Mutations in an antibody Fv modelled against a DapH/DapD/GlmU-related protein

An arginine on a strand near the C-terminus stood out at the binding site of the target, a DapH/DapD/GlmU-related protein from Actinomycetota. All structures and binding effects described here came from computation rather than experiment.

Target sequence, possibly a single domain: MTSASIICRSKIIIGSRVLLGAGVIISDNPAHPIDAIPRRYLQPPRSSPSDHIVIEDDVFLGARVVVLPGVTIGAGSVIGAGSIVSASIPAGVVAAGVPAKTLRSLRSETEGLS

Starting Fv: VH: EVQLVQSGAEVKKPGASVKVSCKASGYTFTNSFFSWVRQAPGQRLEWMGYILSIRDLIKYNEKFTGRVTITRDTSASTAYMELSSLRSEDTAVYYCARGPDLGGENPGVALEYWGQGTLVTVSS VL: DIQMTQSPSSLSASVGDRVTITCRASQDVNDVLNWYQQKPGKAPKLLLYYADTLQSGVPSRFSGSGSGTDYTLTISSLQPEDFATYFCQQGYKDPDTFGGGTKVEIK

Here is the predicted structure of the unmutated complex.
């Protein structure tokens, strides 16, 4: 099974106990994944702190999930296989789709103090 | 083809327990919500709890705290719901139900597949 | 718990009529709002999920709309097989909660 790919130009933080499905791609490079090296300009692509990716503790990324630049995935969240995560995901949710959307909270109301 | 087949109807006395089984075929328990829902005669559906195996998560409706236990036997592809300290108001049809596989596009947390239901009658 | 209030509780309509059923949540459910059809003696059948997404195999005369706390199921042209009870359900926060149902009777 194809392993996960991490394509880091600036900063990718992955917390403890994170599970990555086969074929997961995590890239903080805003360029298309196959064009990460500019051919005509001989300049490295720019990066910025806004492109950083954070995957917090206990996150599960299903097979073939793609995480795009600037995304934070909150602790304990589950991302369904085949999803494209283009916006940050709150902690403790199930999210999925292209683009990924929050589908359900995993916290009970008696446990979810603000 | 996903099928959920439940154990047969039961008649119980107040104070007893009931354990309803739900055997799944064409499905594994790993990537979907697997839920128990009941419906008393003429009443709305009432969620009892779920298991989400990919996260080792079991959640109960607190209305039933201390009375409901959801378990599974992955090797037998069977889930169980046990309700103890039965009362006459627990008379209902009990359903197992499963959501879509979370691996697809836009996998909902809705209940896509349902068992046929198990009538539990609590009477003295 | 998030209370789900459905209206009307029942209605009678003729074949071909447009039918609208509403569902109000006591708080925002982030579009995690599902609709089911239930015929007597049968398990519920999923019609729509995530507010407006049609389940595979469900006729296109069924549609959903709404956001936040207010959601609507529409049957654009009622058919004889559509007489049933319809339920909304939020799946956003535990416990999942269901509306009280709307019984649709064919005149």
């Amino acid at each position: 099974m194809t392993s996960a790919s991490i394509i880091c130009r600036s900063k990718i933080i992955i917390g403890s106990r994170v599970l990555l499905g086969a074929g997961v791609i995590i890239s903080d490079n805003p360029a298309h994944p196959i064009d990460a090296i500019p051919r005509r300009y001989l300049q490295p692509p720019r990066s910025s702190p806004s492109d950083h990716i954070v995957i917090e503790d206990d996150v599960f990324l299903g097979a073939r999930v793609v995480v795009l630049p600037g995304v934070t995935i909150g602790a304990g969240s589950v991302i369904g296989a085949g999803s494209i995560v283009s916006a940050s995901i709150p902690a403790g949710v199930v999210a999925a789709g292209v683009p990924a959307k929050t589908l359900r909270s995993l916290r009970s109301e008696t446990e979810g103090l603000s | 083809e996903v099928q959920l087949v439940q154990s047969g109807a039961e008649v119980k006395k107040p104070g007893a327990s009931v354990k309803v089984s739900c055997k799944a075929s064409g499905y594994t328990f790993t990537n979907s919500f697997f839920s128990w829902v009941r419906q008393a005669p003429g009443q709305r559906l009432e969620w009892m709890g779920y298991i989400l195996s990919i996260r080792d998560l079991i959640k109960y409706n607190e209305k039933f705290t201390g009375r409901v236990t959801i378990t599974r036997d992955t090797s037998a592809s069977t889930a169980y719901m046990e309700l103890s300290s039965l009362r006459s108001e627990d008379t209902a049809v009990y359903y197992c139900a499963r959501g879509p596989d979370l691996g697809g596009e836009n996998p909902g947390v809705a209940l896509e597949y349902w068992g046929q239901g198990t009538l539990v009658t609590v009477s003295s | 718990d998030i209370q789900m209030t459905q209206s009307p509780s029942s209605l009678s309509a003729s074949v071909g009529d447009r039918v609208t059923i509403t569902c109000r949540a006591s708080q925002d459910v982030n579009d995690v709002l599902n609709w089911y059809q239930q015929k007597p003696g049968k398990a519920p059948k999923l019609l729509l999920y995530y507010a407006d997404t049609l389940q595979s195999g469900v006729p296109s005369r069924f549609s959903g709309s709404g956001s936040g706390t207010d959601y609507t199921l529409t049957i654009s042209s009622l058919q004889p097989e559509d007489f049933a009870t319809y339920f909304c359900q939020q799946g956003y926060k535990d416990p999942d909660t269901f509306g009280g149902g709307t019984k649709v009777e064919i005149k």

Numbering is sequential along each chain. Binder residues are marked VH or VL, and unmarked residues belong to the target. Initially, the arginine, R104, formed salt bridges with VL D94 and D96 and lay against VH F33, Y50 and V109. Each mutant was built on the running best and compared with it.

(1) The first mutant combined R to I at VH position 55 with Y to L at VL position 92, and underperformed in silico. VH R55 had hydrogen-bonded to the backbones of D58 and G76, and VL Y92 had paired main chains with S105. The mutant could not be placed reliably, so the cause remained unclear.

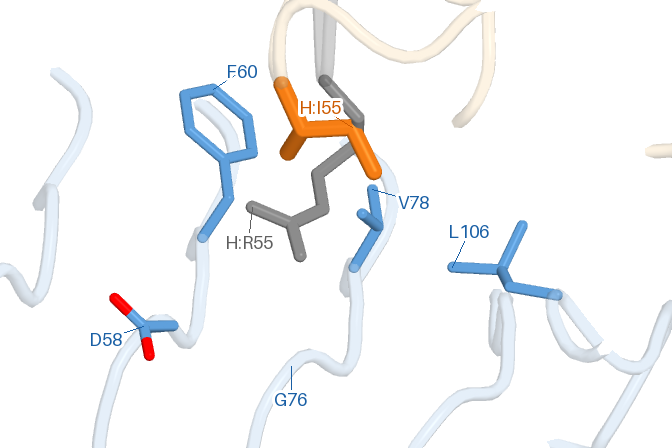
R to I at VH position 55 near D58, G76 and V78, with the old side chain gray, the new one orange and target residues blue. Throughout, dashed lines are the polar contacts of just the one model drawn; only those that persist from model to model count as bonds in the text.

(2) Y to S at VH position 50, L to V at VH position 57, Y to K at VL position 50 and D to G at VL position 96 were predicted to impair binding severely. No dependable pose emerged. Together they removed a ring and a counter-charge from R104, shortened the side chain against L106 and put a positive charge near K101, any of which could have hurt.

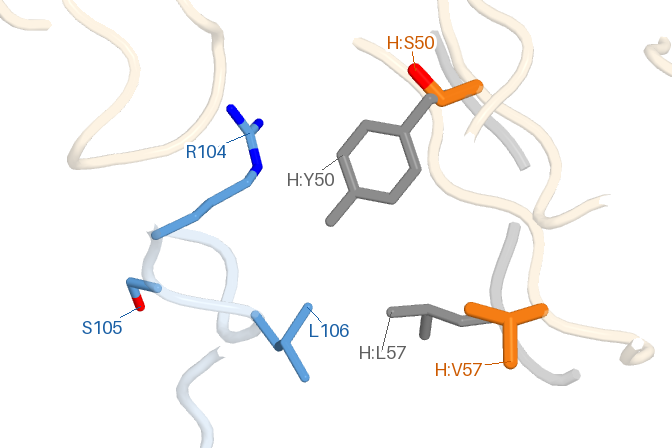
Y to S at VH position 50 and L to V at VH position 57 near R104 and L106, overlaid on the earlier pose.

(3) With L to P at VH position 57, Q to Y at VL position 27 and D to K at VL position 94, predicted affinity decreased sharply. VH L57 had rested on L106, while VL Q27 had no stable contact. The pose was uncertain, but a lysine replacing a salt-bridge partner of R104 plausibly introduced repulsion.

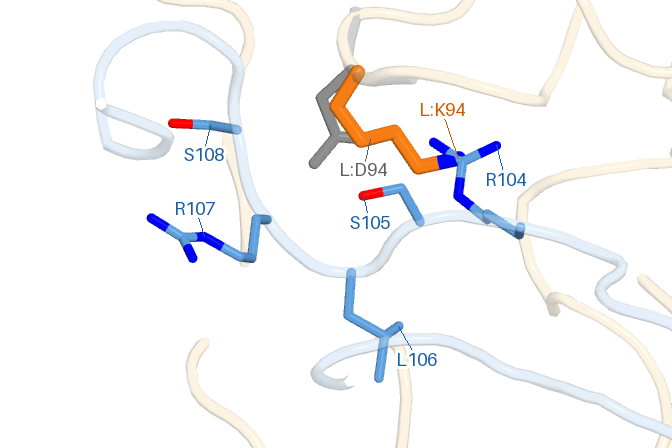
D to K at VL position 94 near R104 and S105, overlaid on the earlier pose.

(4) Three VH mutations, Y to F at position 50, L to P at position 57 and G to K at position 104, made binding much less likely, by the model. The original residues had met R104, L106 and, faintly, A81. No reliable complex was obtained. Proline may have distorted CDR-H2, or lysine may have crowded the loop around A81.

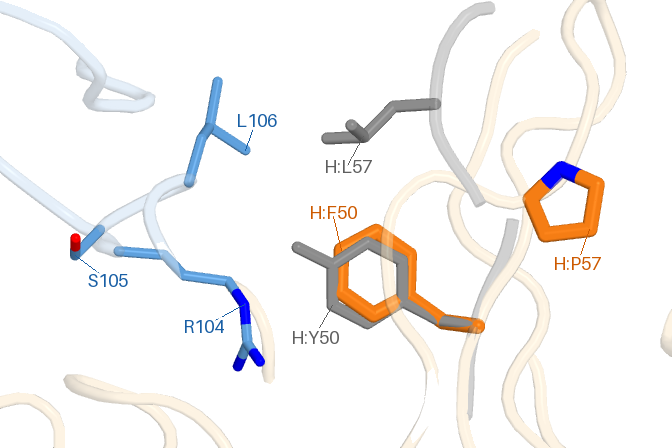
Y to F at VH position 50 and L to P at VH position 57 near R104 and L106, overlaid on the earlier pose.

(5) The next mutant carried K to L at VH position 59, G to I at VH position 103, G to Y at VH position 104 and G to D at VL position 91. It was expected to be a far weaker binder, and its placement was unresolved. VH K59 had only grazed the target, and VL G91 had bonded to R104 through its backbone. The VH glycines had lain close to the G80–G82 loop, where bulky replacements may not have fitted.

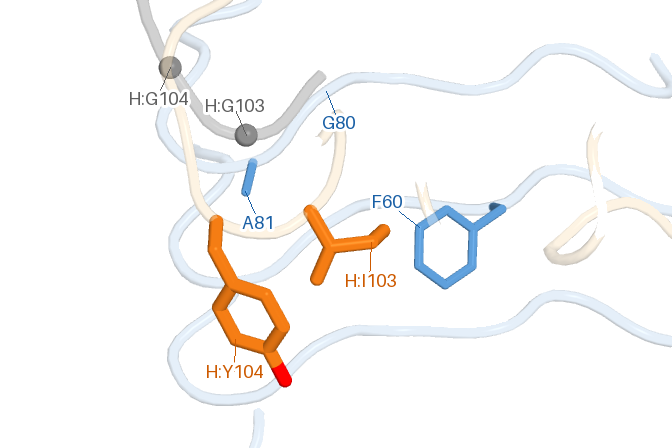
G to I at VH position 103 and G to Y at VH position 104 near G80 and A81, overlaid on the earlier pose.

(6) In VH, F to W at position 33, R to Y at position 55 and L to Q at position 102 underperformed badly in silico. The mutant had no trustworthy pose. Tryptophan may have been too large for the space among V94, R104 and L106, and polar glutamine a poor partner for V94. The guanidinium group near D58 and G76 was also removed.

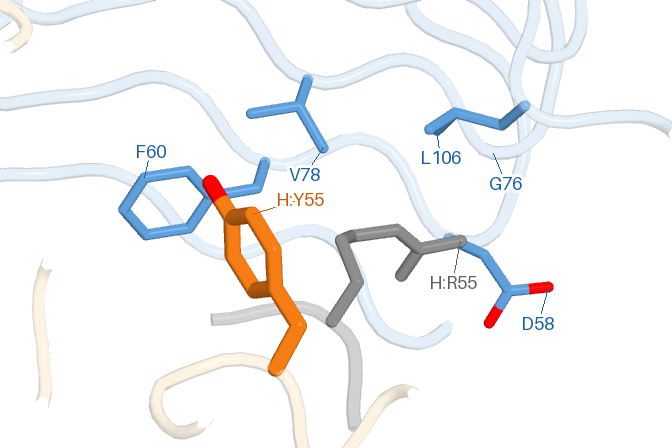
R to Y at VH position 55 near D58, G76 and V78, overlaid on the earlier pose.

(7) Predicted affinity fell steeply with Y to I at VH position 50, I to G at VH position 54, Y to Q at VL position 92 and D to K at VL position 96. The model again settled on no pose. Charge reversal beside R104 was a likely contributor, although the ring against R104, the side chain against F60 and the tyrosine beside S105 were lost too.

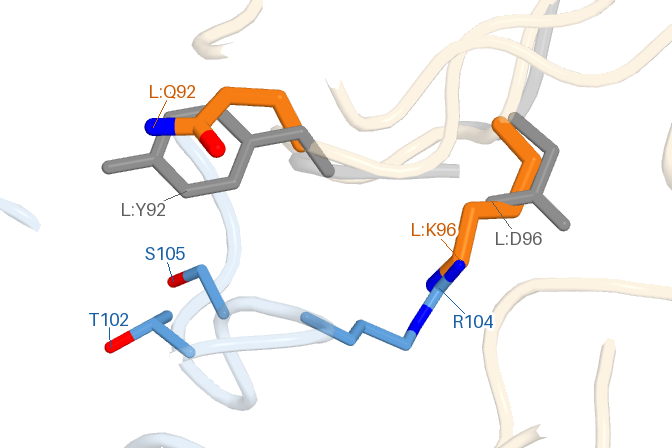
Y to Q at VL position 92 and D to K at VL position 96 near R104 and S105, overlaid on the earlier pose.

(8) Two VL mutations, Y to L at position 92 and K to Y at position 93, were predicted to improve binding and gave a new running best. VL L92 kept the main-chain bond with S105 and added packing against R104, S105 and L113. Whereas VL K93 had made no lasting contact, the tyrosine lay along S105, S108, E109 and G112. This wider coverage of the target's tail apparently outweighed losses elsewhere, including the bond from VH R55 to D58.

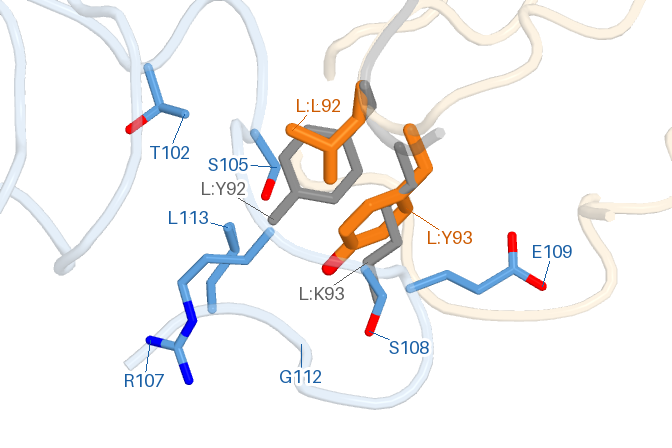
Y to L at VL position 92 and K to Y at VL position 93 near S105, S108, E109, G112 and L113.

(9) F to E at VH position 33, R to I at VH position 55 and G to S at VL position 91 outperformed the running best in silico, and all were kept. VH E33 replaced ring packing on R104 with a salt bridge. VH I55 reached F60 as well as V78, suiting that nonpolar patch, while VL S91 only brushed L103 and R104. Mutant 1 had contained the same isoleucine, so its effect may have depended on the accompanying residues.

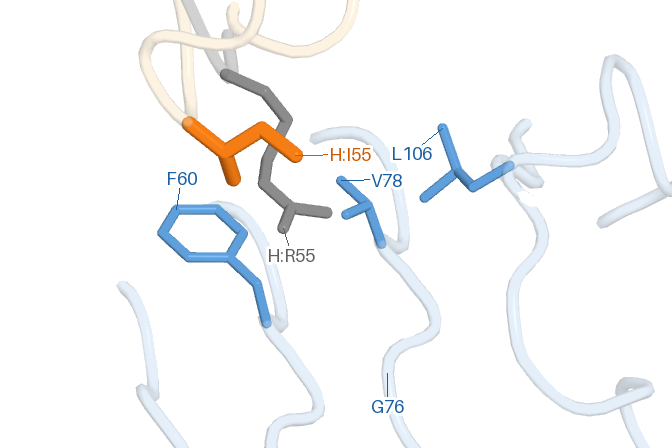
R to I at VH position 55 near F60 and V78.

(10) P to Y at VH position 107, with Y back to K at VL position 93, was expected to give a much weaker binder. No convincing pose was found. The proline had sat against the small residues A96 and G97, where tyrosine may have lacked room, and the reversion removed the ring covering the target's tail.

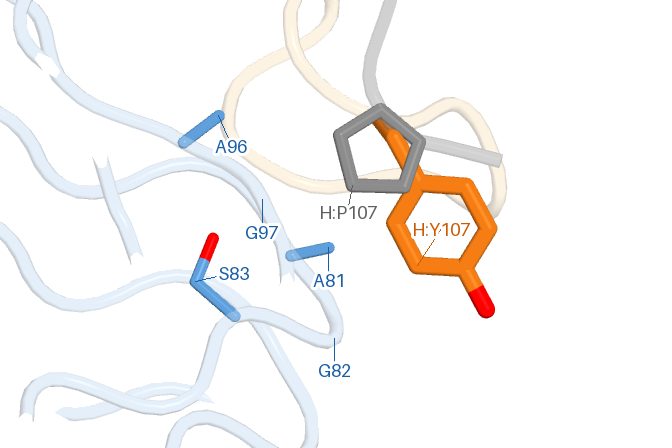
P to Y at VH position 107 near A96 and G97.

(11) Predicted affinity increased with A to G at VH position 110, V to I at VL position 29 and D to A at VL position 94, making this the running best. The first two positions had no persistent target contact before or after. VL A94 gave up a salt bridge with R104, while VH P107 and VL Y50 gained packing on L103. The contacts did not clearly explain the gain, though a third acid beside VH E33 and VL D96 may have been redundant.

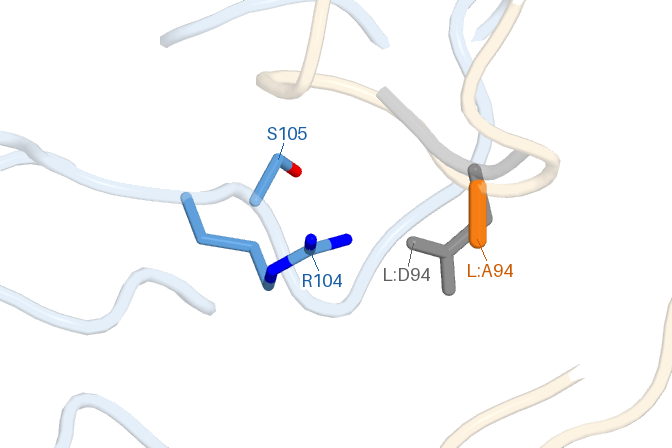
D to A at VL position 94 near R104 and S105.

(12) In VL, L to I at position 92 and Y to S at position 93 left the Fv far less likely to bind, by the model. VL I92 retained the main-chain bond to S105 but no longer packed against S105 or L113. VL S93 merely brushed E109, which also lost its contacts with VL I2 and Q27. Backbone pairing thus seemed insufficient without side chains covering the tail.

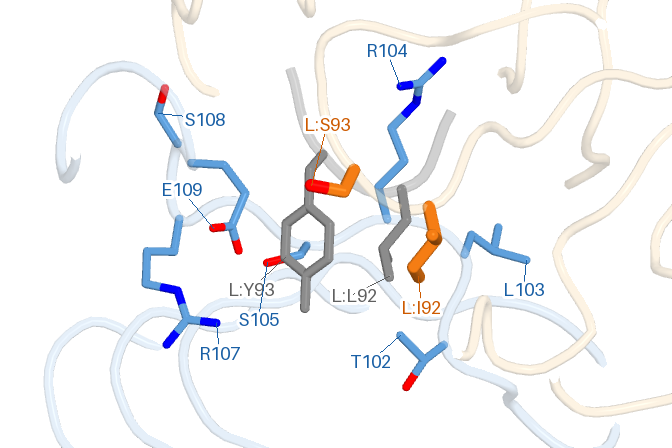
L to I at VL position 92 and Y to S at VL position 93 near R104, S105, S108 and E109.

(13) L to V at VH position 102, V to L at VH position 109 and Y to I at VL position 50 were predicted to impair binding. The new VH residues still met V94 and L103, and VH V102 added a main-chain bond with A81. However, VL I50 lost the tyrosine's packing on K101 and hydrogen bond to T102, and VH P107 lost G97 and L103. These losses probably dominated.

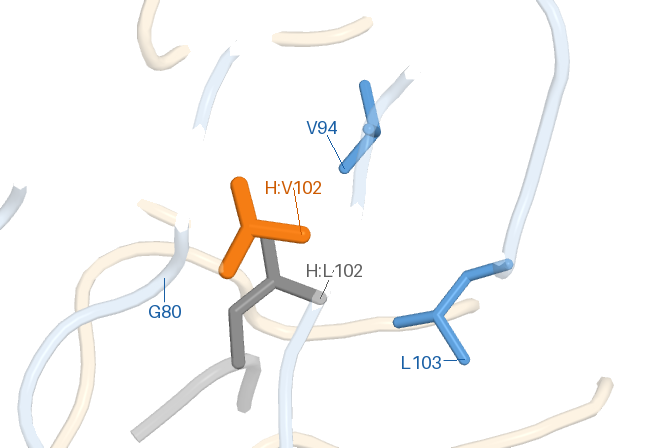
L to V at VH position 102 near G80, V94 and L103.

(14) This mutant combined Y to F at VH position 50, L to Y at VH position 102, P to D at VH position 107 and L to F at VL position 92. Expected to be a stronger binder, it became the running best. VH F50 stayed against R104, VH Y102 extended from V94 to A96 and L103, and VH D107 traded nonpolar packing for a salt bridge with K101. VL F92 added T102 and L103 to the leucine's contacts. Broader packing and the new charge pair probably helped, but no mutation was tested alone.

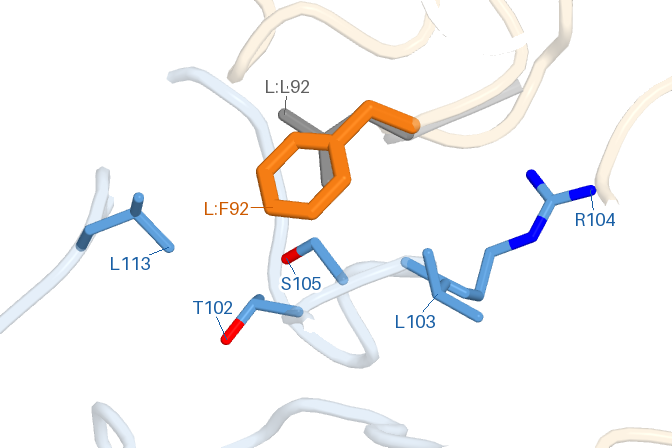
L to F at VL position 92 near T102, L103, R104, S105 and L113.

(15) Predicted affinity decreased with I to V at VH position 54, N to R at VL position 30 and S to T at VL position 91. VL T91 preserved a backbone bond to R104, but the shorter VH V54 scarcely reached V78. VL R30 lost the asparagine's hydrogen bond to T102 and its packing on L113. Poorer fit at these two edges may have explained the decline.

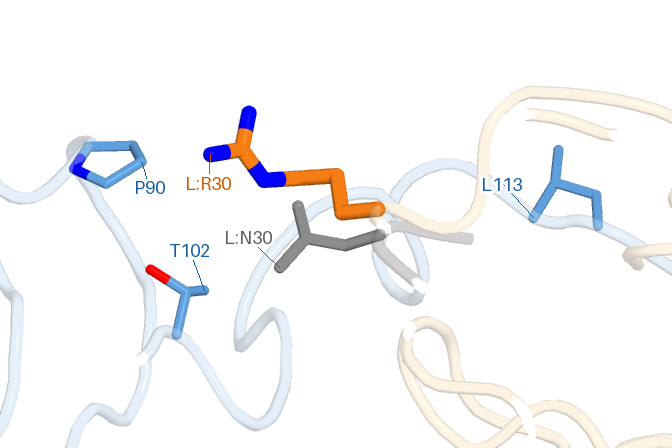
N to R at VL position 30 near P90, T102 and L113.

Mutant 14, which retained mutations from mutants 8, 9 and 11, was the best overall. It far outperformed the starting Fv in silico, and its interface was modelled with confidence.

Final Fv: VH: EVQLVQSGAEVKKPGASVKVSCKASGYTFTNSEFSWVRQAPGQRLEWMGFILSIIDLIKYNEKFTGRVTITRDTSASTAYMELSSLRSEDTAVYYCARGPDYGGENDGVGLEYWGQGTLVTVSS VL: DIQMTQSPSSLSASVGDRVTITCRASQDINDVLNWYQQKPGKAPKLLLYYADTLQSGVPSRFSGSGSGTDYTLTISSLQPEDFATYFCQQSFYAPDTFGGGTKVEIK

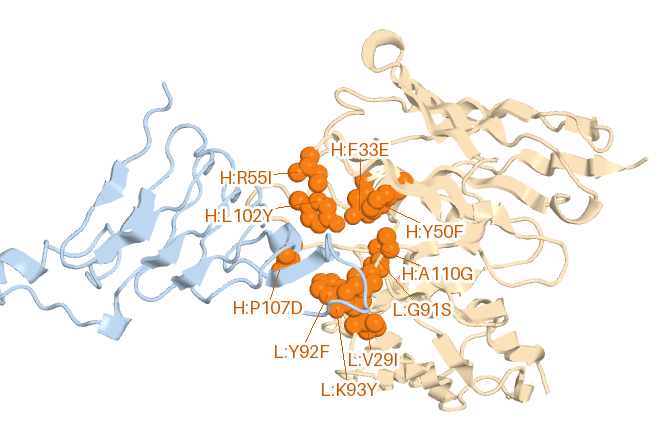
The final complex, with the target pale blue, the binder pale orange and side chains differing from the start as orange spheres.

The predictions favored an interface centred on the target's K101–S105 strand. R104 was best served by acids at VH positions 33 and 96's VL counterpart site, that is, VH E33 and VL D96, with a ring at VH position 50. K101 suited an acid at VH position 107 and tyrosine at VL position 50. Aromatics at VL positions 92 and 93 covered the strand and tail, and tyrosine at VH position 102 covered V94, A96 and L103. Isoleucines at VH positions 54 and 55 matched V78, while asparagine at VL position 30 bonded to T102. With the caveat that mutations were always tested in groups, the predictions argued against lysines near R104, proline at VH position 57, bulky replacements for the glycines at VH positions 103 and 104, and loss of the tyrosine at VL position 93.